User: What is the target?

Advisor: It is citrate lyase holo-[acyl-carrier protein] synthase from Enterococcaceae, possibly a single domain of it.

User: Where is the site for this pair of sequences?

Target: MSEGIFSGSEVSLIEMLDARESRAQRQERLLNEYPDAALLLATMNIPGPVKNSTTLSRVFSQLVEQIKKELTAYQVFTTREDNLKTGPEFYAVVKVSPLTLKEKMIDIEENHPYGRLLDLDIHYISGGLQSVSRQDIELPPRKCLICQKNAKECGRERRHSIAEMQTKIIEIIEDEQV

Starting 63-residue minibinder: MSSDEEELEELEEELEELMDENPDVVLAYGYEDSGDYDEPADLFPIREMKKILYRIEEVEERL

Predicted structure:
């Protein structure tokens, strides 16, 4: 049964805001050291106040294994993994064009059984910290976890409850464990 | 109302206004849409929310 997936420690709003600021600062520091590289940040899209658990950490580790397989084609300057209460994080600084890396990472997000739970962001330096969007490589925005609408619009409109989204995540994880 | 209770009410109102002005920062906490967000280029709203939240904690500890 799925009782362990969302039974971790609850994260407060302060703790999430701290995590978001820390990620931004760490990304900037890594890219300042490797200014011609692309930076990959991997996080999980987990609704609700529980952002990590033993099961979520295991799922993330499998996703990171797939990411690392794709990265073997390139020179990787450094990686970092943090298994935080606010969610697991994986960083890779890679000698590759940001657009190429984004295309490779979107393939994982769309094709891996757990890929919908993954958020793979690509950053680089060009007059400041920049990111690569799906639009930059002429792809449509990510679809909602539940419906066929734009994921960002669904979230802003709060079209689906946290419970509905958590139920879908449980299905994704448990269907792949068959 | 004590001065601490008055300060708490003012802080909570300020936080609510800041959250209303910056829904994408707060939505990433509770909703699925974080899958297409970029890390913010401007950390000011995050830093201001944190200042308010820490101050609320300090005032609440006295009450």
């Amino acid at each position: 049964m799925s009782e362990g997936i969302f039974s971790g420690s609850e994260v407060s709003l302060i703790e999430m805001l701290d995590a978001r600021e820390s990620r931004a600062q760490r990304q900037e520091r890594l890219l300042n050291e490797y200014p011609d590289a692309a930076l990959l940040l991997a996080t999980m899209n987990i609704p609700g106040p529980v952002k990590n658990s033993t099961t979520l950490s295991r799922v993330f580790s499998q996703l990171v294994e797939q990411i690392k397989k794709e990265l073997t084609a390139y020179q990787v300057f450094t990686t970092r993994e943090d298994n935080l209460k606010t969610g697991p994080e994986f960083y890779a600084v890679v000698k590759v064009s940001p657009l190429t890396l984004k295309e490779k990472m979107i393939d994982i997000e769309e094709n891996h059984p757990y890929g919908r739970l993954l958020d793979l962001d690509i950053h680089y330096i060009s007059g400041g910290l920049q990111s690569v969007s799906r639009q930059d490589i002429e792809l449509p925005p990510r679809k909602c976890l539940i419906c066929q609408k734009n994921a960002k619009e669904c979230g802003r409109e709060r079209r689906h409850s946290i419970a509905e989204m958590q139920t879908k995540i449980i299905e994704i994880i448990e269907d792949e464990q068959v | 109302m004590s001065s601490d209770e008055e300060e708490l009410e003012e802080l909570e109102e300020e936080l609510e206004e800041l959250m209303d002005e910056n829904p994408d920062v707060v939505l990433a906490y509770g909703y699925e849409d974080s899958g297409d967000y970029d890390e913010p280029a401007d950390l000011f709203p995050i830093r201001e929310m944190k200042k308010i939240l820490y101050r609320i904690e300090e005032v609440e500890e006295r009450l």

Advisor: It spans the target helix running from Leu13 to Gln27, strand residues including Asp119 and Asp121, and the stretch from Ala151 to Met165. All structures and binding outcomes here are computed from modelled interfaces, not measured.

User: What happens in the binder with Leu27 to Phe and Glu39 to Gln?

Advisor: The modelled interface is essentially unchanged, so the start remains the parent sequence, the best design so far. Phe27 covers target Gly155 and Arg156 as leucine does. Gln39 loses a salt bridge to target Arg23 but also removes a negative charge near Asp121, which may compensate.

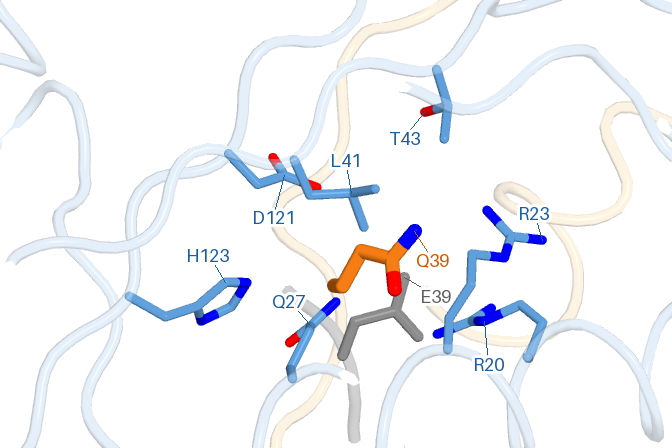
Glu39 to Gln near target Arg23 and Asp121, with the old side chain gray, the new orange and the target blue. Each close-up shows one of several predicted models, with close polar atoms joined by dashes; the discussion ignores those that don't recur across predictions.

User: And Met19 to Leu, Tyr31 to Phe, Glu32 to Asp and Ile46 to Tyr?

Advisor: This is a far poorer predicted binder, with no reliable placement. In the parent sequence, Tyr31 rests against target Arg158 and Met165, and Ile46 against Leu17. Removing the hydroxyl or crowding Leu17 could be responsible.

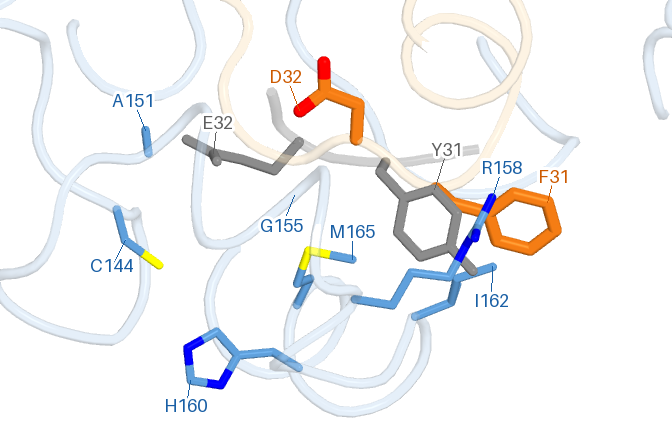
Tyr31 to Phe and Glu32 to Asp, with target Arg158 and Met165.

User: Val26 to Ile, Gly30 to Glu and Asp36 to Gly?

Advisor: The modelled interface improves, and this becomes the parent sequence. The pose shifts, and the longer Ile26 reaches target Leu13. Glu30 forms a salt bridge with target Arg158 and a backbone hydrogen bond with Gly48, where glycine made little contact. Gly36 has no steady partner. The new contacts plausibly outweigh binder Glu39's lost salt bridge.

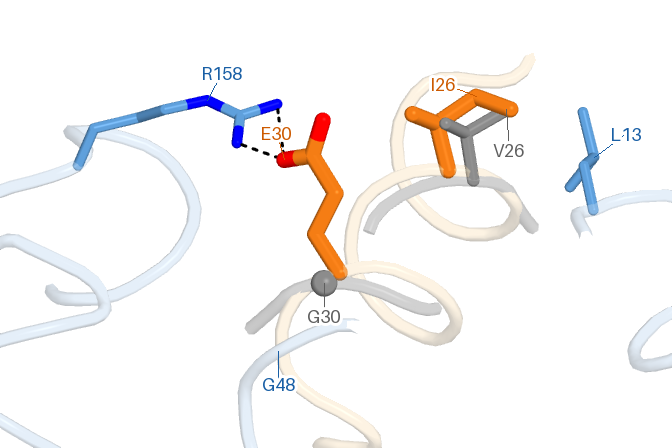
Gly30 to Glu and Val26 to Ile, with target Leu13, Gly48 and Arg158.

User: How about Tyr37 to Val, Lys50 to His and Leu53 to Tyr?

Advisor: Predicted binding is much poorer, and no dependable pose emerges. The substitutions remove a ring lying against target Asp121 and Ser131, a charge paired with Asp18 and Glu21, and a leucine fitted against Leu13 and Ile14. Any of these might matter.

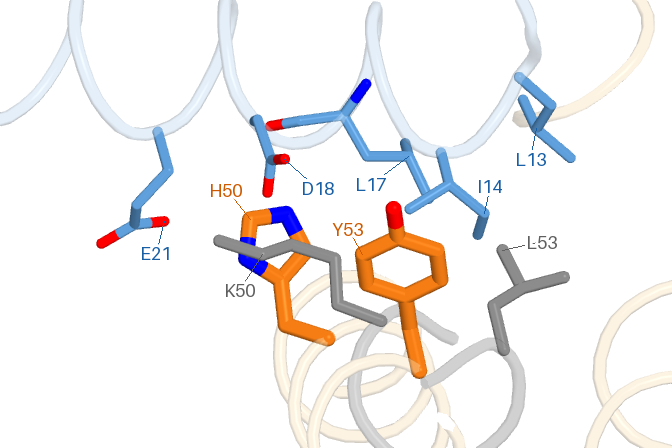
Lys50 to His and Leu53 to Tyr, with target Leu13, Ile14, Asp18 and Glu21.

User: Val25 to Asp, Asp33 to Met, Ser34 to Lys and Ile46 to Val?

Advisor: The modelled interface deteriorates sharply. Asp25 and Lys34 gain salt bridges to target Arg20 and Asp121, and Met33 reaches Ala151 and Lys152. The shorter Val46 keeps target Leu17 but loses Arg20. The contacts alone do not explain so large a drop.

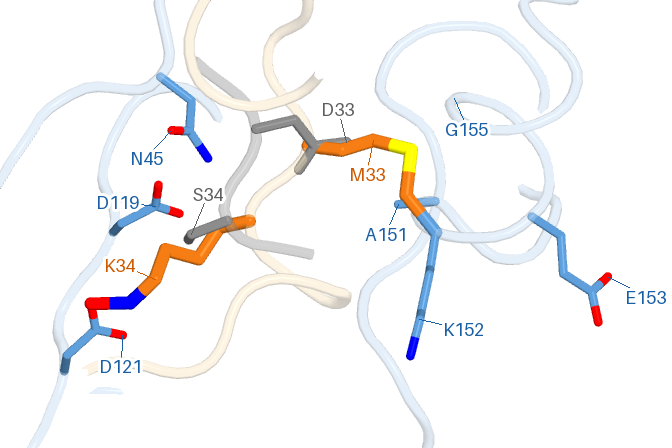
Ser34 to Lys and Asp33 to Met, with target Asp121, Ala151 and Lys152.

User: What do Ile46 to Ala and Arg47 to Glu do?

Advisor: They give a much poorer predicted binder whose position is uncertain. Alanine probably cannot cover target Leu17 and Arg20 as isoleucine does, and glutamate puts a like charge where arginine pairs with target Glu21.

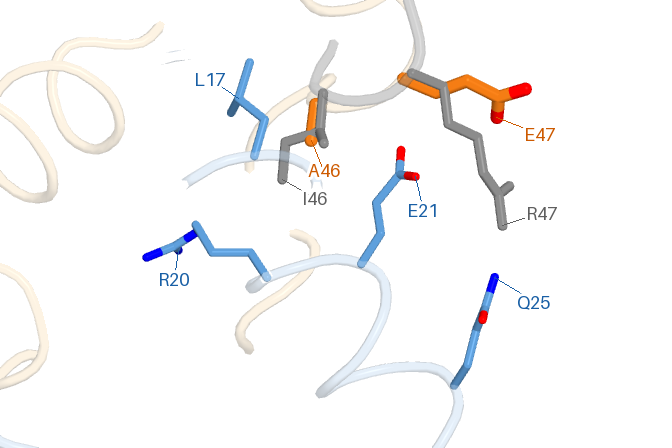
Ile46 to Ala and Arg47 to Glu, with target Leu17, Arg20 and Glu21.

User: Met19 to Val, Asp33 to Leu, Tyr37 to His and Arg47 to His?

Advisor: The modelled interface deteriorates greatly, leaving no trustworthy pose. Met19 and Asp33 contribute little contact in the parent sequence, so the likelier causes are losing Tyr37 against target Asp121 and Ser131, or Arg47 against Glu21.

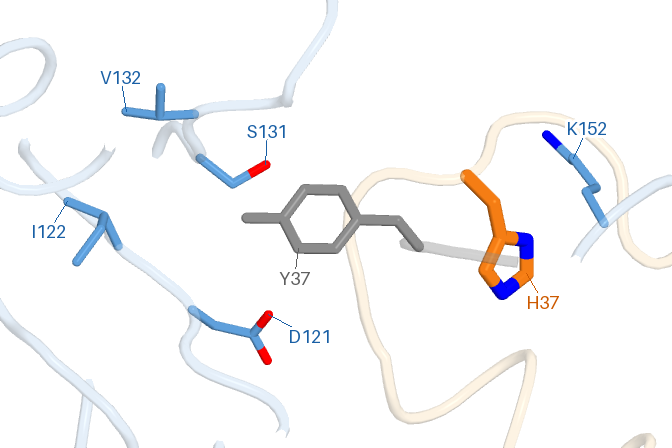
Tyr37 to His, with target Asp121 and Ser131.

User: And Ala28 to Tyr, Glu32 to Lys and Arg47 to Asn?

Advisor: The variant is a far poorer predicted binder. Tyr28 adds contacts with target Met16, Leu17, Arg20 and Arg23, and Lys32 keeps Asn45. However, Asn47 loses the salt bridge to target Glu21, and packing on Leu13, Asp18 and Ala24 is lost elsewhere, perhaps because the new ring displaces its neighbours.

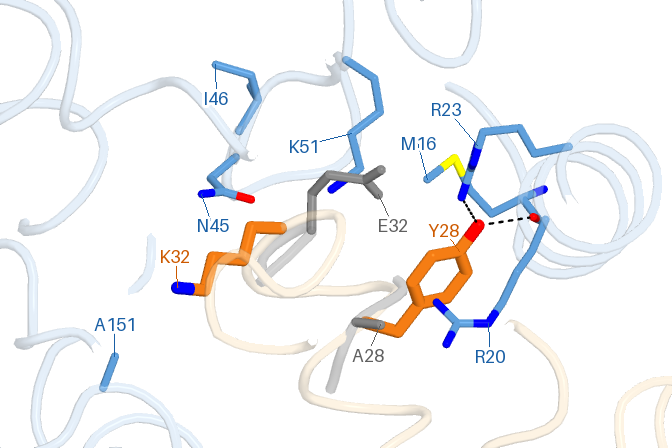
Glu32 to Lys and Ala28 to Tyr, with target Met16, Arg20 and Asn45.

User: Glu30 to Ile, Leu53 to Ser and Tyr54 to Asn?

Advisor: A steep deterioration of the modelled interface follows. Ile30 loses the bonds to target Gly48 and Arg158. Ser53 no longer covers target Leu13, while Asn54 only grazes Ile14 and drops the hydrogen bond to Asp18. Small polar residues seem ill suited to this hydrophobic patch.

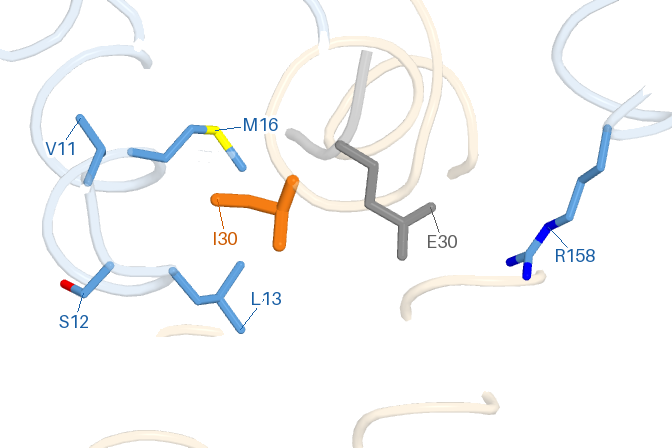
Glu30 to Ile, with target Leu13, Met16 and Arg158.

User: What about Glu32 to Arg, Leu43 to Met and Lys50 to Tyr?

Advisor: Predicted binding is far poorer. The pose shifts, Arg32 leaves target Asn45, and Met43 trades Ala24 for Arg20. Tyr50 lies against target Ile14 and Leu17, but a neutral ring cannot replace lysine's salt bridges to Asp18 and Glu21.

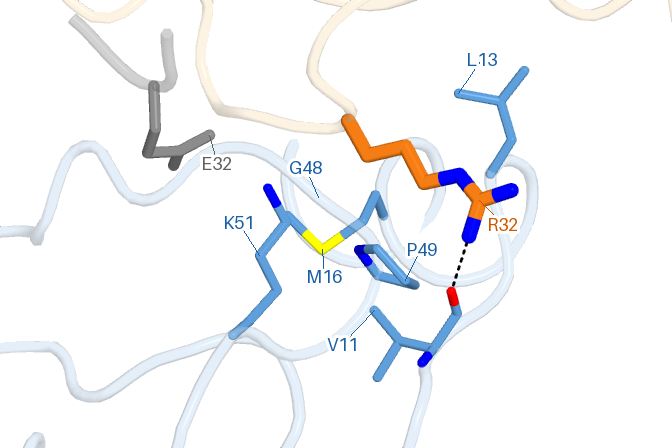
Glu32 to Arg near target Met16 and Lys51, with the old binder laid onto the new pose.

User: Val25 to Ile, Glu39 to Asp, Lys50 to Arg and Tyr54 to Arg?

Advisor: The modelled interface holds about level, and the parent sequence stays. Positions 25 and 39 make little contact either way. Arg50 preserves the salt bridges to target Asp18 and Glu21, while Arg54 still covers Ile14 and pairs with Asp18. Long cationic side chains appear to suit this acidic face.

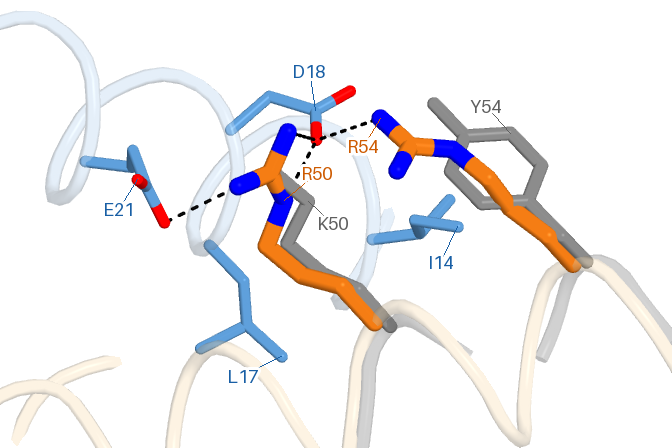
Lys50 to Arg and Tyr54 to Arg, with target Ile14, Asp18 and Glu21.

User: Met19 to Trp, Leu27 to Tyr and Tyr29 to Leu?

Advisor: This makes a much poorer predicted binder. Trp19 reaches target Leu13, and Tyr27 exchanges Arg156 for Ala151 and Lys152. Leu29 keeps hydrophobic contact but lacks the hydroxyl that bonds to the target backbone at Val11 and Leu13, a plausible cost.

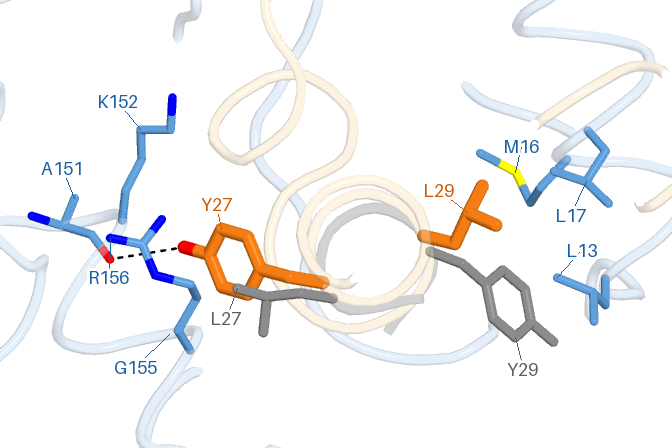
Tyr29 to Leu and Leu27 to Tyr, with target Leu13, Met16, Ala151 and Lys152.

User: And Tyr29 to Glu, Leu53 to Val and Tyr54 to Arg?

Advisor: The modelled interface deteriorates. Glu29 keeps target Met16 and Lys51 but loses Val11, Ser12 and Leu13. Val53 retains leucine's partners, and Arg54 behaves as in the earlier neutral variant, so losing Tyr29 is the likeliest cause.

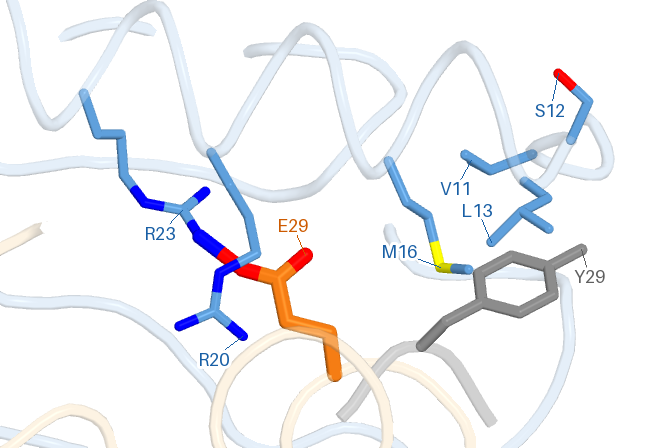
Tyr29 to Glu, with target Val11, Ser12, Leu13 and Met16.

User: Glu32 to Gly and Glu57 to Ile?

Advisor: The result is a better predicted binder and is carried forward. Gly32 gives up packing on target Asn45, Ile57 only brushes Ile14 as glutamate did, and binder Tyr37 gains target Ala24. The contacts explain little, though added flexibility or less negative charge may help.

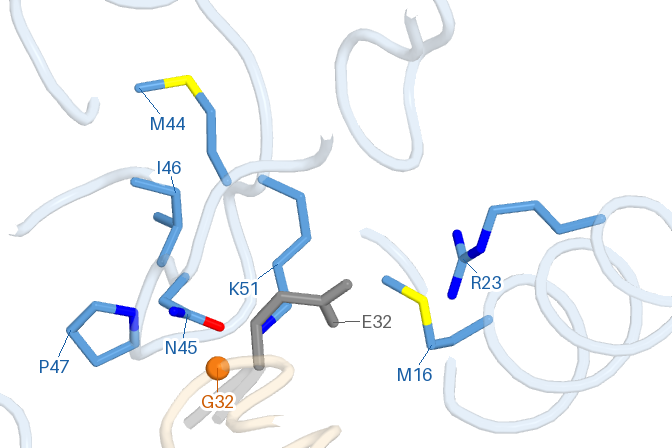
Glu32 to Gly, with target Asn45, Ile46, Pro47 and Lys51.

User: What of Tyr31 to Asn, Gly35 to Asp and Arg47 to Asn?

Advisor: Predicted binding is poorer. Asn31 keeps target Met165 but loses Ile162 and the hydrogen bond to the His160 backbone. Asp35 pairs with target Arg134 and Arg142, yet sits near the like charges of Glu109, Asp119 and Asp121. Asn47 again forfeits the salt bridge to target Glu21.

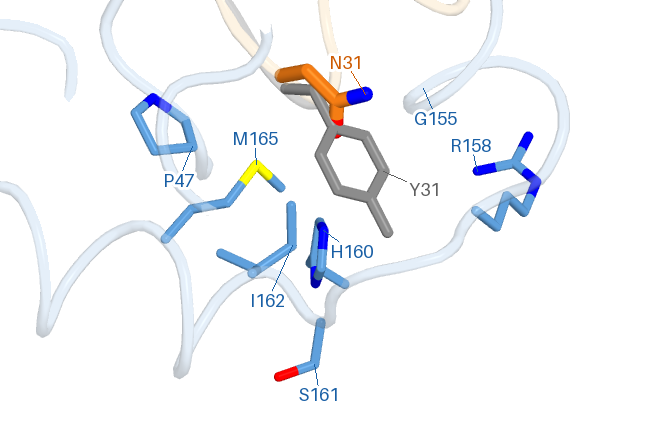
Tyr31 to Asn, with target His160, Ile162 and Met165.

User: Val25 to Gln, Leu27 to Ser, Lys50 to His and Tyr54 to Lys?

Advisor: The modelled interface deteriorates severely. Gln25 has no steady partner, and Ser27 replaces packing on target Gly155 and Arg156 with a hydrogen bond to the Gly155 backbone. His50 still touches target Asp18 and Glu21 without salt bridges, and Lys54 hardly reaches Ile14. Both packing and charge pairing seem to suffer.

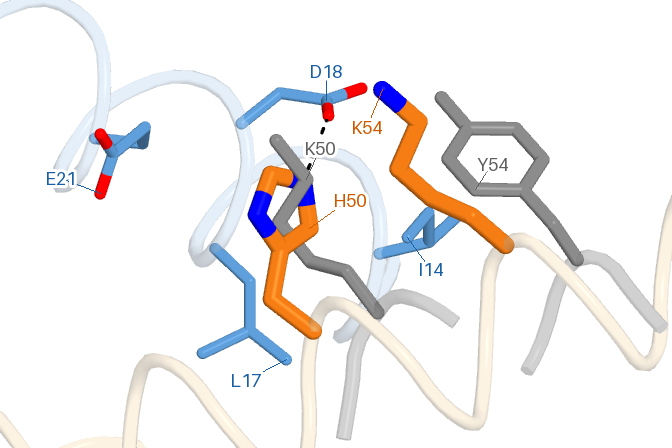
Lys50 to His and Tyr54 to Lys, with target Ile14, Asp18 and Glu21.

User: Leu27 to Val, Asp33 to Phe, Ser34 to Gly and Asp38 to Thr?

Advisor: The modelled interface improves, giving a new parent sequence. Val27 keeps target Gly155 and Arg156. Phe33 rests on target Ala151, giving up a salt bridge to Arg23 but removing a like charge near Asp119. Positions 33 and 34 lose their backbone bonds to target Asn45, while Thr38 gains a hydrogen bond to Arg20. A less acidic loop may fit better here.

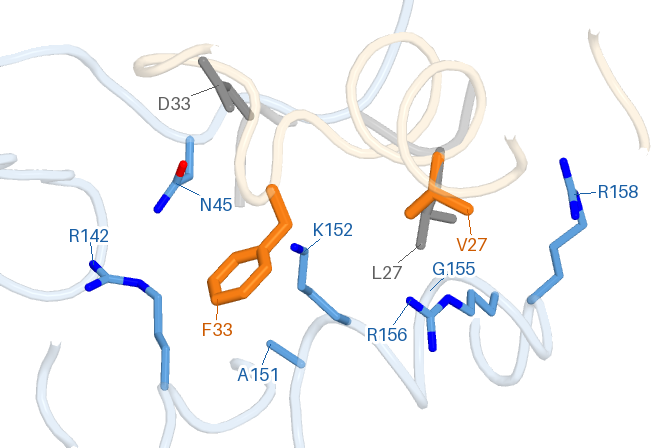
Asp33 to Phe and Leu27 to Val, with target Ala151, Gly155 and Arg156.

User: Which design is best overall?

Advisor: That last variant, a far better predicted binder than the start, with a confidently modelled interface. It carries Ile26, Val27, Glu30, Gly32, Phe33, Gly34, Gly36, Thr38 and Ile57.

Its sequence is: MSSDEEELEELEEELEELMDENPDVIVAYEYGFGGGYTEPADLFPIREMKKILYRIIEVEERL

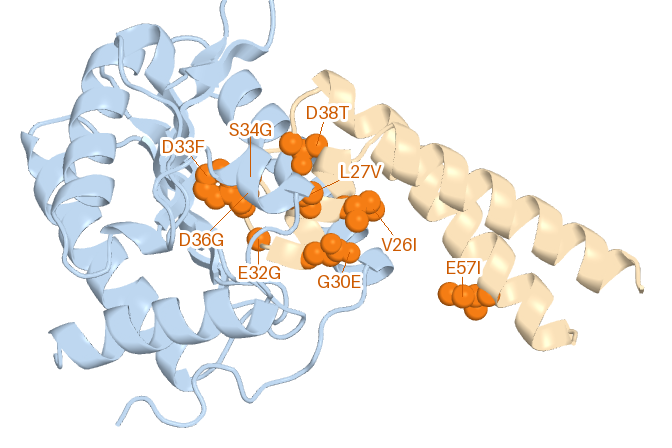
The final complex, target pale blue and binder pale orange, with side chains that differ from the start as orange spheres.

User: What does this target want from a binder?

Advisor: Substitutions came in groups, so individual roles are inferred. The predictions favor hydrophobic side chains at binder positions 26, 46, 49 and 53 against target Leu13, Ile14 and Leu17, and at 27 against Gly155 and Arg156. They favor Arg47 and Lys or Arg at 50 facing target Glu21 and Asp18, with Tyr or Arg at 54.

Binder Tyr29, Tyr31 and Tyr37 combine ring packing with hydrogen bonds, while Asp24 and Glu30 pair with target Arg156 and Arg158. The predictions also favor a glycine-rich binder loop from 32 to 38, without acidic residues near target Asp119 and Asp121. They argue against replacing those tyrosines, resizing Ile46, making positions 27 or 53 polar, or removing the positive charges at 47 and 50.